The binder covers a mostly helical surface near the N-terminus of its target, an HTH cro/C1-type domain-containing protein from unclassified Nitrospirota, and reaches a second patch later in the chain. It is a nanobody, with three binding loops (CDR1, CDR2 and CDR3) on a framework. Every structure and outcome here is computed by a structure prediction model, so real binding may differ.

Target sequence: MRDIGRLLKEGRMALGLEIGDIAAKTRISPHYIRAMEDGKFQIIPKVFDKGYLKIYAKFLHIDIKPIMALYERQDQAAPKSA

Starting nanobody: EVQLVESGGGLVQPGGSLRLSCAASGFTFSDYIMSWVRQAPGKGLEWVSYITSDGSFTNYADSVKGRFTISRDNSKNTLYLQMNSLRAEDTASYYCARVDKTDSGKRVWGQGTLVTVSS

This is the structural model for those sequences.
Amino acid sequence: MRDIGRLLKEGRMALGLEIGDIAAKTRISPHYIRAMEDGKFQIIPKVFDKGYLKIYAKFLHIDIKPIMALYERQDQAAPKSA
Amino acid sequence: EVQLVESGGGLVQPGGSLRLSCAASGFTFSDYIMSWVRQAPGKGLEWVSYITSDGSFTNYADSVKGRFTISRDNSKNTLYLQMNSLRAEDTASYYCARVDKTDSGKRVWGQGTLVTVSS
Repeated sequence: MRDIGRLLKEGRMALGLEIGDIAAKTRISPHYIRAMEDGKFQIIPKVFDKGYLKIYAKFLHIDIKPIMALYERQDQAAPKSA
Repeated sequence: EVQLVESGGGLVQPGGSLRLSCAASGFTFSDYIMSWVRQAPGKGLEWVSYITSDGSFTNYADSVKGRFTISRDNSKNTLYLQMNSLRAEDTASYYCARVDKTDSGKRVWGQGTLVTVSS
């Protein structure tokens, strides 16, 4: 989860965007955007976690397929901590 | 003093290629995410591409994906942008940017190099 969060944060910073800019464009709460960047996906309701990750990665122009595969592996293997 | 110096711009025909370089000095180049940003005449800044500090991940704006390639040589403190299949809409000043390590977002910029794609 940390690697996914770092990838998202680095992408946002490289594009020169603030979390508020992301929230305005994606309609995802800043709280959840920050949680994803910190690798704290357990804060996000489970019914939404993959959808939010997909929306954010697409906004950052990041290929979602490898990220989603990595997310599902780590979610399966870990006790939901960063 | 932190310096970023872009070079390699010029006049090119549509479909042509250019390679931009950015020479970095005054900081530990290998510690930073680096990016290319461009500004077309009379327009705002547009992000083009970034590369992680070790070069393990690269990303591109949709408008340039498949045509431009970002790379870095950490032993030479140099960032590159290979631009192929150039189009008139790629005409811009291209800037090398050092992405800050922290969320504070203070970027360091070069002076830019002008790329003109004449139709």

Numbering is sequential along each chain, without an antibody numbering scheme. At the outset, the nanobody's I33, W47, Y50, F57 and V99 rest against the target's helix from L7 to L15, while its N59, D62 and K65 hydrogen-bond to the target around L60 and H61. Each round mutates the best nanobody so far, called the template, and is judged against it.

Round 1. What does T52S, in CDR2, do to the starting design?

Result: The modelled interaction gets much weaker. T52 only grazes the target's E10, yet with serine the model cannot place the nanobody reliably. So light a contact does not explain the loss, though threonine's methyl group may help shape the loop.

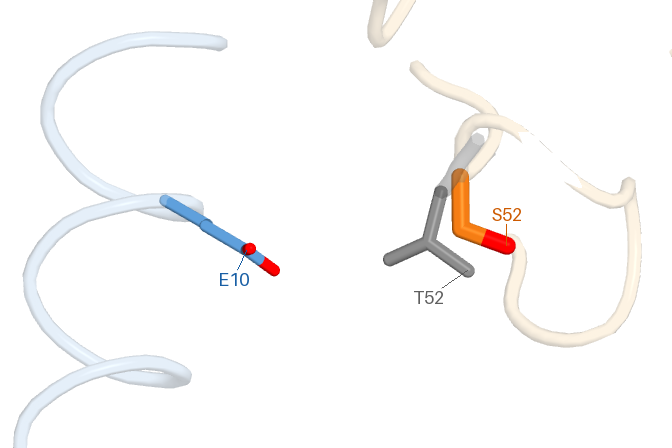
T52S near target E10, with the old side chain gray, the new one orange and target residues blue. Throughout, dashed lines are the polar contacts of just the one model drawn; a bond that most other predictions lack is treated as absent in the text.

Round 2. How does the charge reversal D100R, in CDR3, fare?

Result: By the model, the nanobody is far more likely to bind. Aspartate merely brushed the target's M13. Arginine lies against M13, hydrogen-bonds to the backbone of L17 and forms a salt bridge with E18. Its reach and charge appear to outweigh the costs: it sits near the target's positive R12, nanobody D103 now lies near the negative E18, and nanobody R107 loses some contact with M13 and A14. This variant becomes the template.

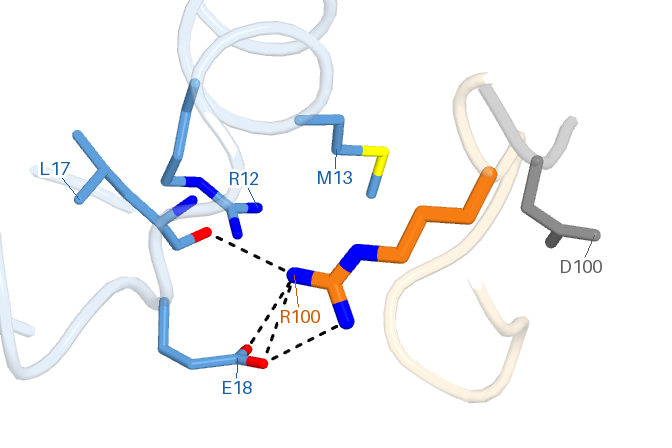
D100R with target R12, M13, L17 and E18.

Round 3. What follows from Y50T in CDR2 with R100G and T102P in CDR3?

Result: The predicted effect is strongly negative, and no dependable pose emerges. Y50 covered the target's G11, A14 and L15, R100 reached E18, and T102 skimmed M13. Two large side chains shrink while proline constrains the backbone, so the blame cannot be assigned to one mutation.

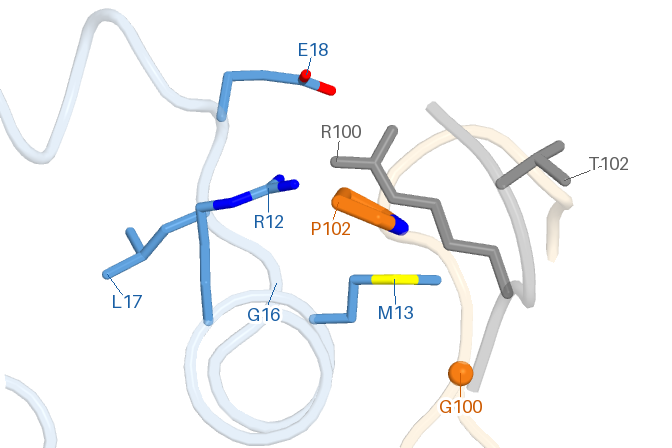
R100G and T102P with target R12, M13, G16, L17 and E18.

Round 4. What happens with R100E, in CDR3?

Result: The modelled interaction weakens sharply. Glutamate keeps only a faint touch on the target's M13 and loses arginine's bonds to L17 and E18. A carboxylate can neither donate a hydrogen bond to a backbone carbonyl nor pair with another acid, which probably explains the drop.

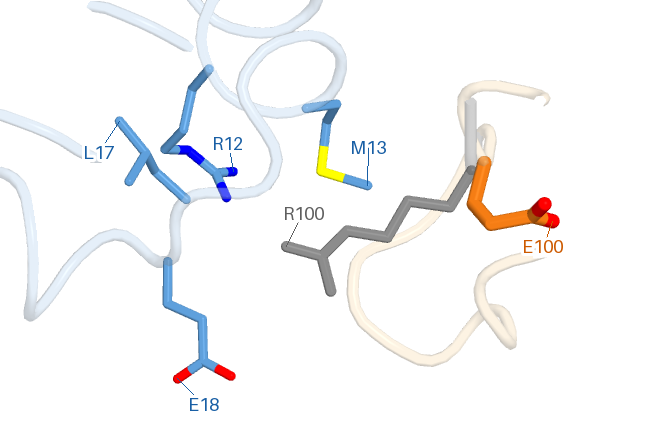
R100E with target R12, M13, L17 and E18.

Round 5. How does N59L, in CDR2, compare with the template?

Result: Binding becomes much less likely, by the model. Asparagine hydrogen-bonded to the backbone of the target's L60 and leaned on H61; with leucine, the pose is uncertain. Leucine is similar in size but nonpolar, suggesting that the hydrogen bond matters.

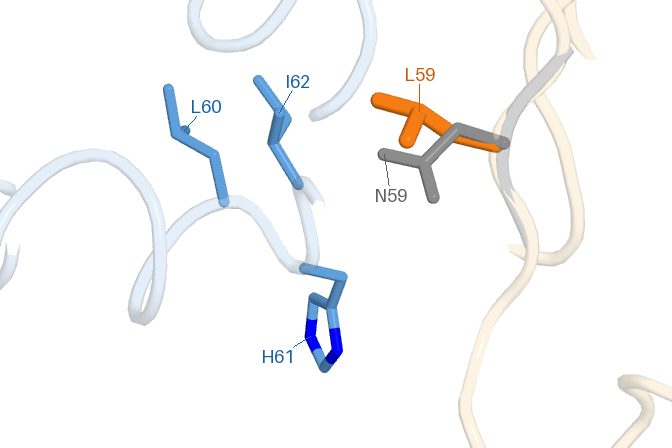
N59L overlaid on the template's pose, with target L60, H61 and I62.

Round 6. What comes of combining S35T in CDR1, S53D in CDR2 and D103E in CDR3?

Result: The modelled interaction gets stronger. Position 53, previously without a stable contact, now forms a salt bridge with the target's R2. The longer E103 keeps aspartate's salt bridge to R12 and adds packing on M13, although it lies near the negative E18 and E37. T35, like serine, just grazes A14, and nanobody R107 regains its hydrogen bond to the M13 backbone. The acids plausibly drive the gain, but no mutation was tested alone. All three enter the template.

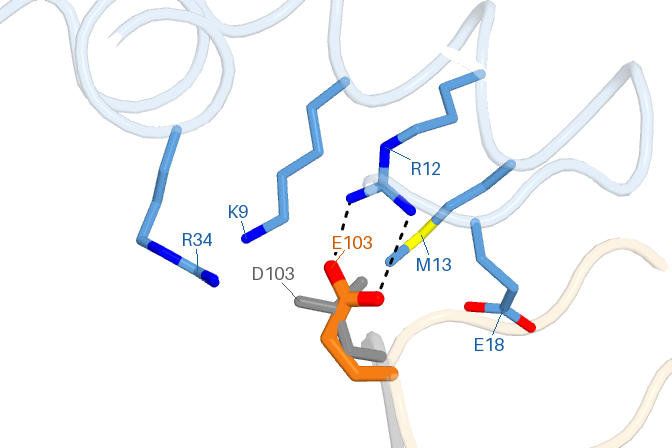
D103E with target K9, R12, M13, E18 and R34.

Round 7. What does reversing a CDR2 charge with D53R do?

Result: The predicted effect is negative. Position 53 trades its salt bridge with the target's R2 for one with E10, and nanobody R107 loses its hydrogen bond to M13. Salt bridges are not necessarily interchangeable: R2 seems the better partner for this loop.

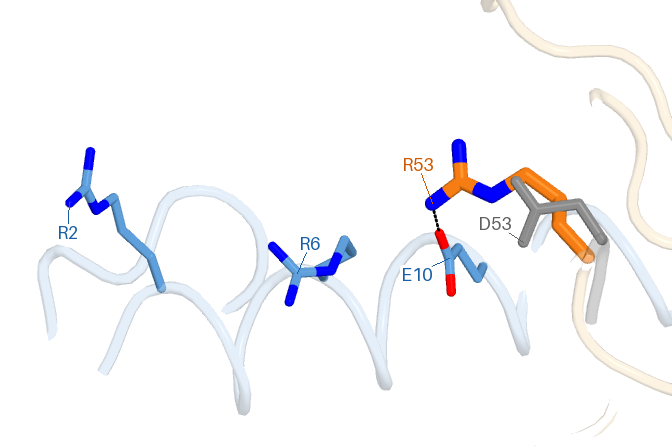
D53R with target R2, R6 and E10.

Round 8. How do T35S in CDR1, S56D in CDR2 and E103L in CDR3 fare together?

Result: The model makes this variant far less likely to bind. D56 turns serine's hydrogen bond with the target's R2 into a salt bridge, but S35 slips away from A14. L103 loses the bridge to R12 and only brushes M13 and E18, while nanobody R100 lets go of L17 and E18. The disruption of CDR3 is a likely cause, though these mutations are not separated.

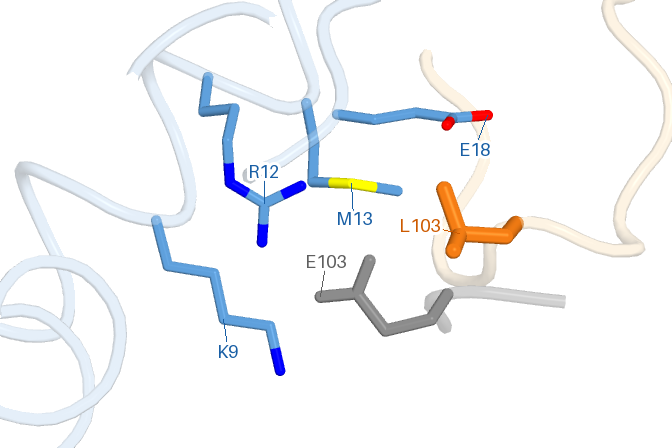
E103L with target K9, R12, M13 and E18.

Round 9. What about T35S in CDR1 with R100D and E103S in CDR3?

Result: The modelled interaction is much weaker. Position 35 still grazes the target's A14, but D100 and S103 retain only slight contact with M13. The salt bridges to E18 and R12 both vanish, probably removing much of CDR3's hold.

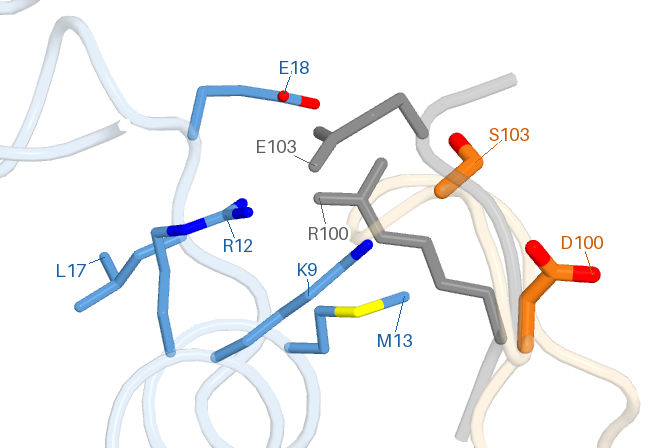
E103S and R100D with target K9, R12, M13, L17 and E18.

Round 10. What is the effect of S56R and F57L in CDR2 plus R100N in CDR3?

Result: The predicted effect is heavily negative, leaving no trustworthy pose. In the template, S56 hydrogen-bonds to the target's R2, F57 rests on L7 and I62, and R100 pairs with E18. Repulsion from R2, a smaller hydrophobic side chain and the lost positive charge at 100 could each contribute.

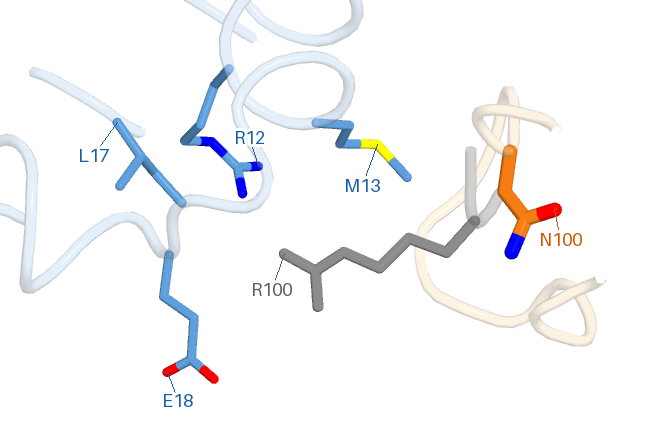
R100N with target R12, M13, L17 and E18.

Round 11. How does the nanobody respond to Y50Q, in CDR2?

Result: It is much less likely to bind, by the model, which no longer settles on a pose. Tyrosine lay over the target's G11, A14 and L15. Glycine and alanine leave room for a broad ring against the helix, and a flexible, polar glutamine probably fills that space poorly.

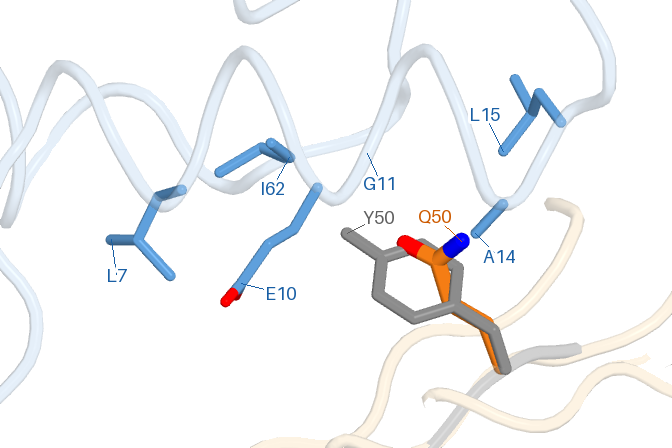
Y50Q overlaid on the template's pose, with target L7, E10, G11, A14, L15 and I62.

Round 12. What if R100D alone restores the original residue at this CDR3 position?

Result: The modelled interaction gets far weaker. Aspartate gives up the bonds to the target's L17 and E18 and hardly reaches M13. This mirrors round 2 and shows that the mutations of round 6 do not make arginine dispensable.

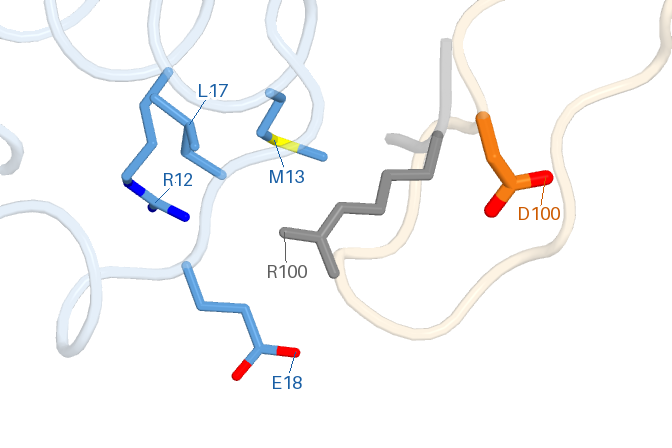
R100D with target R12, M13, L17 and E18.

Round 13. What does Y50E do in CDR2?

Result: The prediction is strongly negative, and the nanobody's placement becomes unreliable. Glutamate removes the ring from the target's G11, A14 and L15 and offers a charge to a nonpolar patch. Since neutral glutamine also fared badly, losing the ring may be enough.

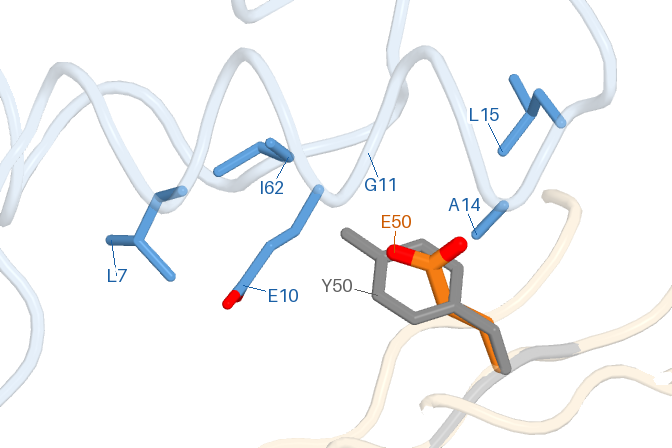
Y50E overlaid on the template's pose, with target L7, E10, G11, A14, L15 and I62.

Round 14. How do R100D, T102S and E103S, all in CDR3, work together?

Result: By the model, binding is far less likely. Position 102 skims the target's M13 as before, while D100 and S103 replace the salt bridges to E18 and R12 with glancing contacts. Nanobody T35 settles against A14 without making up the loss. R100D is costly by itself, so little can be inferred about T102S.

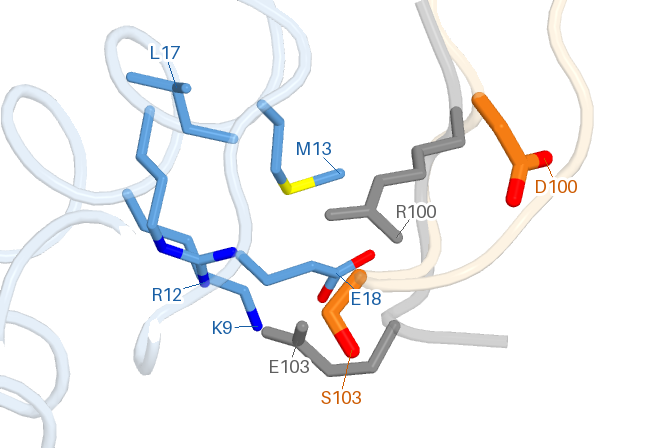
E103S and R100D with target K9, R12, M13, L17 and E18.

Round 15. What follows from the charge reversal E103K, in CDR3?

Result: The modelled interaction weakens greatly. Lysine cannot keep glutamate's salt bridge with the target's R12 and only brushes M13. The nanobody's R100 and R107 also lose hydrogen bonds to L17 and M13, respectively, though its T35 now packs against A14. Pairing with R12 seems to matter more than escaping the nearby E18 and E37.

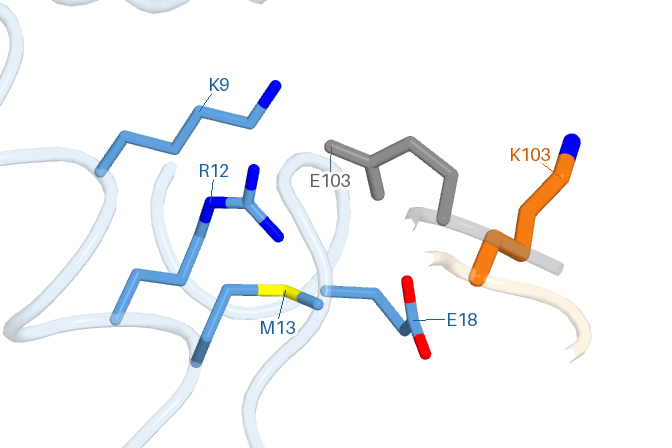
E103K with target K9, R12, M13 and E18.

Round 16. What does adding a hydroxyl through F57Y, in CDR2, change?

Result: The predicted effect is about neutral. Tyrosine still rests on the target's L7 but no longer on I62, suggesting that either ring can serve here. The template keeps phenylalanine.

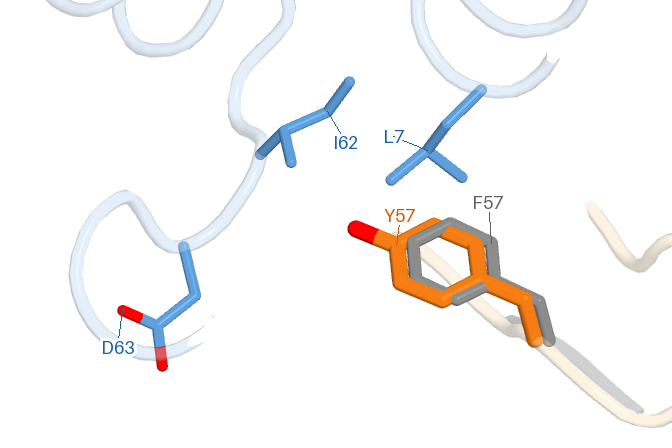
F57Y with target L7, I62 and D63.

Round 17. How does R107G, in CDR3, fare?

Result: The modelled interaction becomes much weaker. Arginine hydrogen-bonded to the backbone of the target's M13 and A14, whereas glycine makes no lasting contact, and nanobody R100 stops packing on M13. Carbonyls at the end of a helix welcome a positive hydrogen-bond donor, which may explain arginine's value; glycine may also loosen the loop.

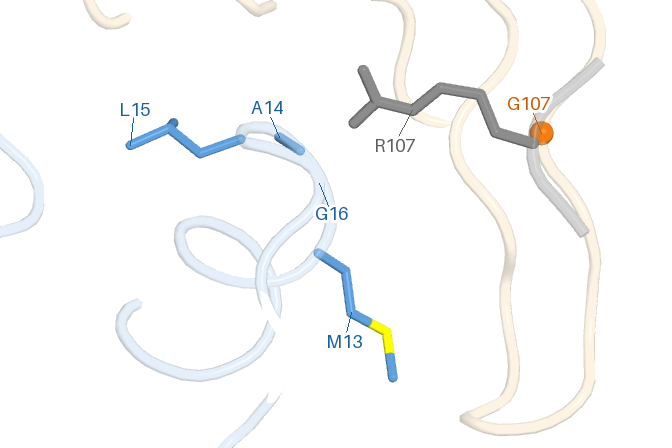
R107G with target M13, A14, L15 and G16.

Round 18. What comes of F57L in CDR2 with V99I and R107F in CDR3?

Result: The model rates binding as much less likely and finds no convincing pose. F57 covered the target's L7 and I62, V99 fitted against M13 and A14, and R107 bonded to their backbone. Phenylalanine cannot make those bonds, leucine is smaller than the ring it replaces, and isoleucine may crowd the helix. Their separate effects are unknown.

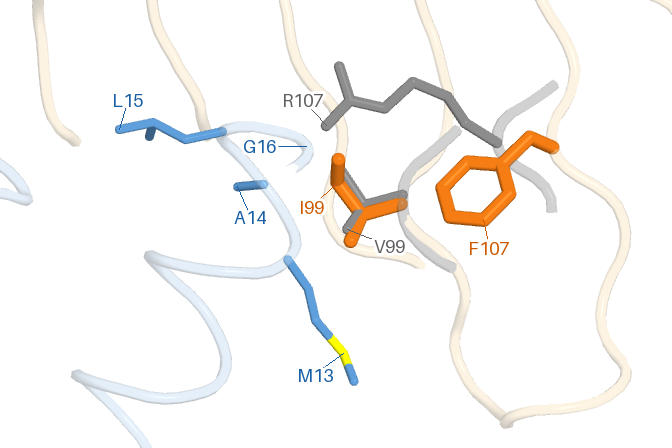
R107F and V99I overlaid on the template's pose, with target M13, A14, L15 and G16.

Round 19. What does R100E do in CDR3 now that the template carries the mutations of round 6?

Result: The predicted effect is negative, though less severe than in round 4. Glutamate again loses the bonds to the target's L17 and E18 and barely meets M13. Nanobody E103 is no longer close to the negative E18 and E37, but any relief seems too small to replace arginine.

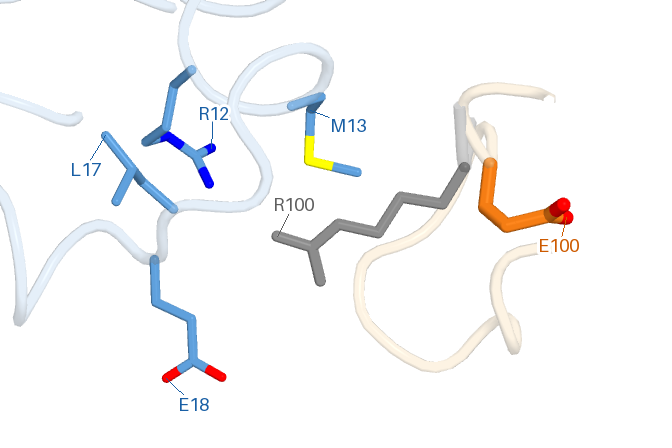
R100E with target R12, M13, L17 and E18.

The best design overall is the template from round 6, carrying S35T, S53D, D100R and D103E. It has a confidently modelled interface and is predicted to be far more likely to bind than the starting nanobody.

Final nanobody: EVQLVESGGGLVQPGGSLRLSCAASGFTFSDYIMTWVRQAPGKGLEWVSYITDDGSFTNYADSVKGRFTISRDNSKNTLYLQMNSLRAEDTASYYCARVRKTESGKRVWGQGTLVTVSS

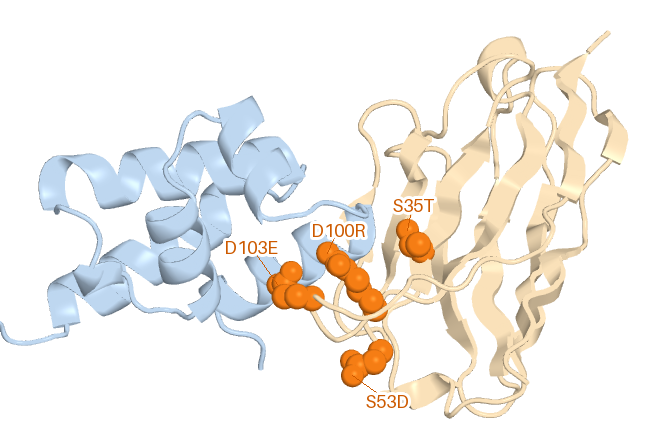
The whole final complex, with the target pale blue, the nanobody pale orange and side chains that differ from the start as orange spheres.

For this target, the predictions favor a nonpolar center bordered by matched charges. The center needs the ring of nanobody Y50 over the target's G11, A14 and L15, and accepts phenylalanine or tyrosine at 57 against L7. The nanobody's I33, W47 and V99 add packing, although none was varied alone.

In CDR3, the model prefers arginine at 100 for the target's E18 and L17 backbone, an acid at 103 for R12, and arginine at 107 for the backbone of M13 and A14. In CDR2, it favors aspartate at 53, which joins nanobody T52, D54 and S56 around the target's R2, and asparagine at 59 for the target's L60 backbone.

The changes it disfavors are acids at 100, positive charges at 53 or 103, glutamine or glutamate in place of the ring at 50, leucine at 59, glycine at 107, and even the small step from threonine to serine at 52.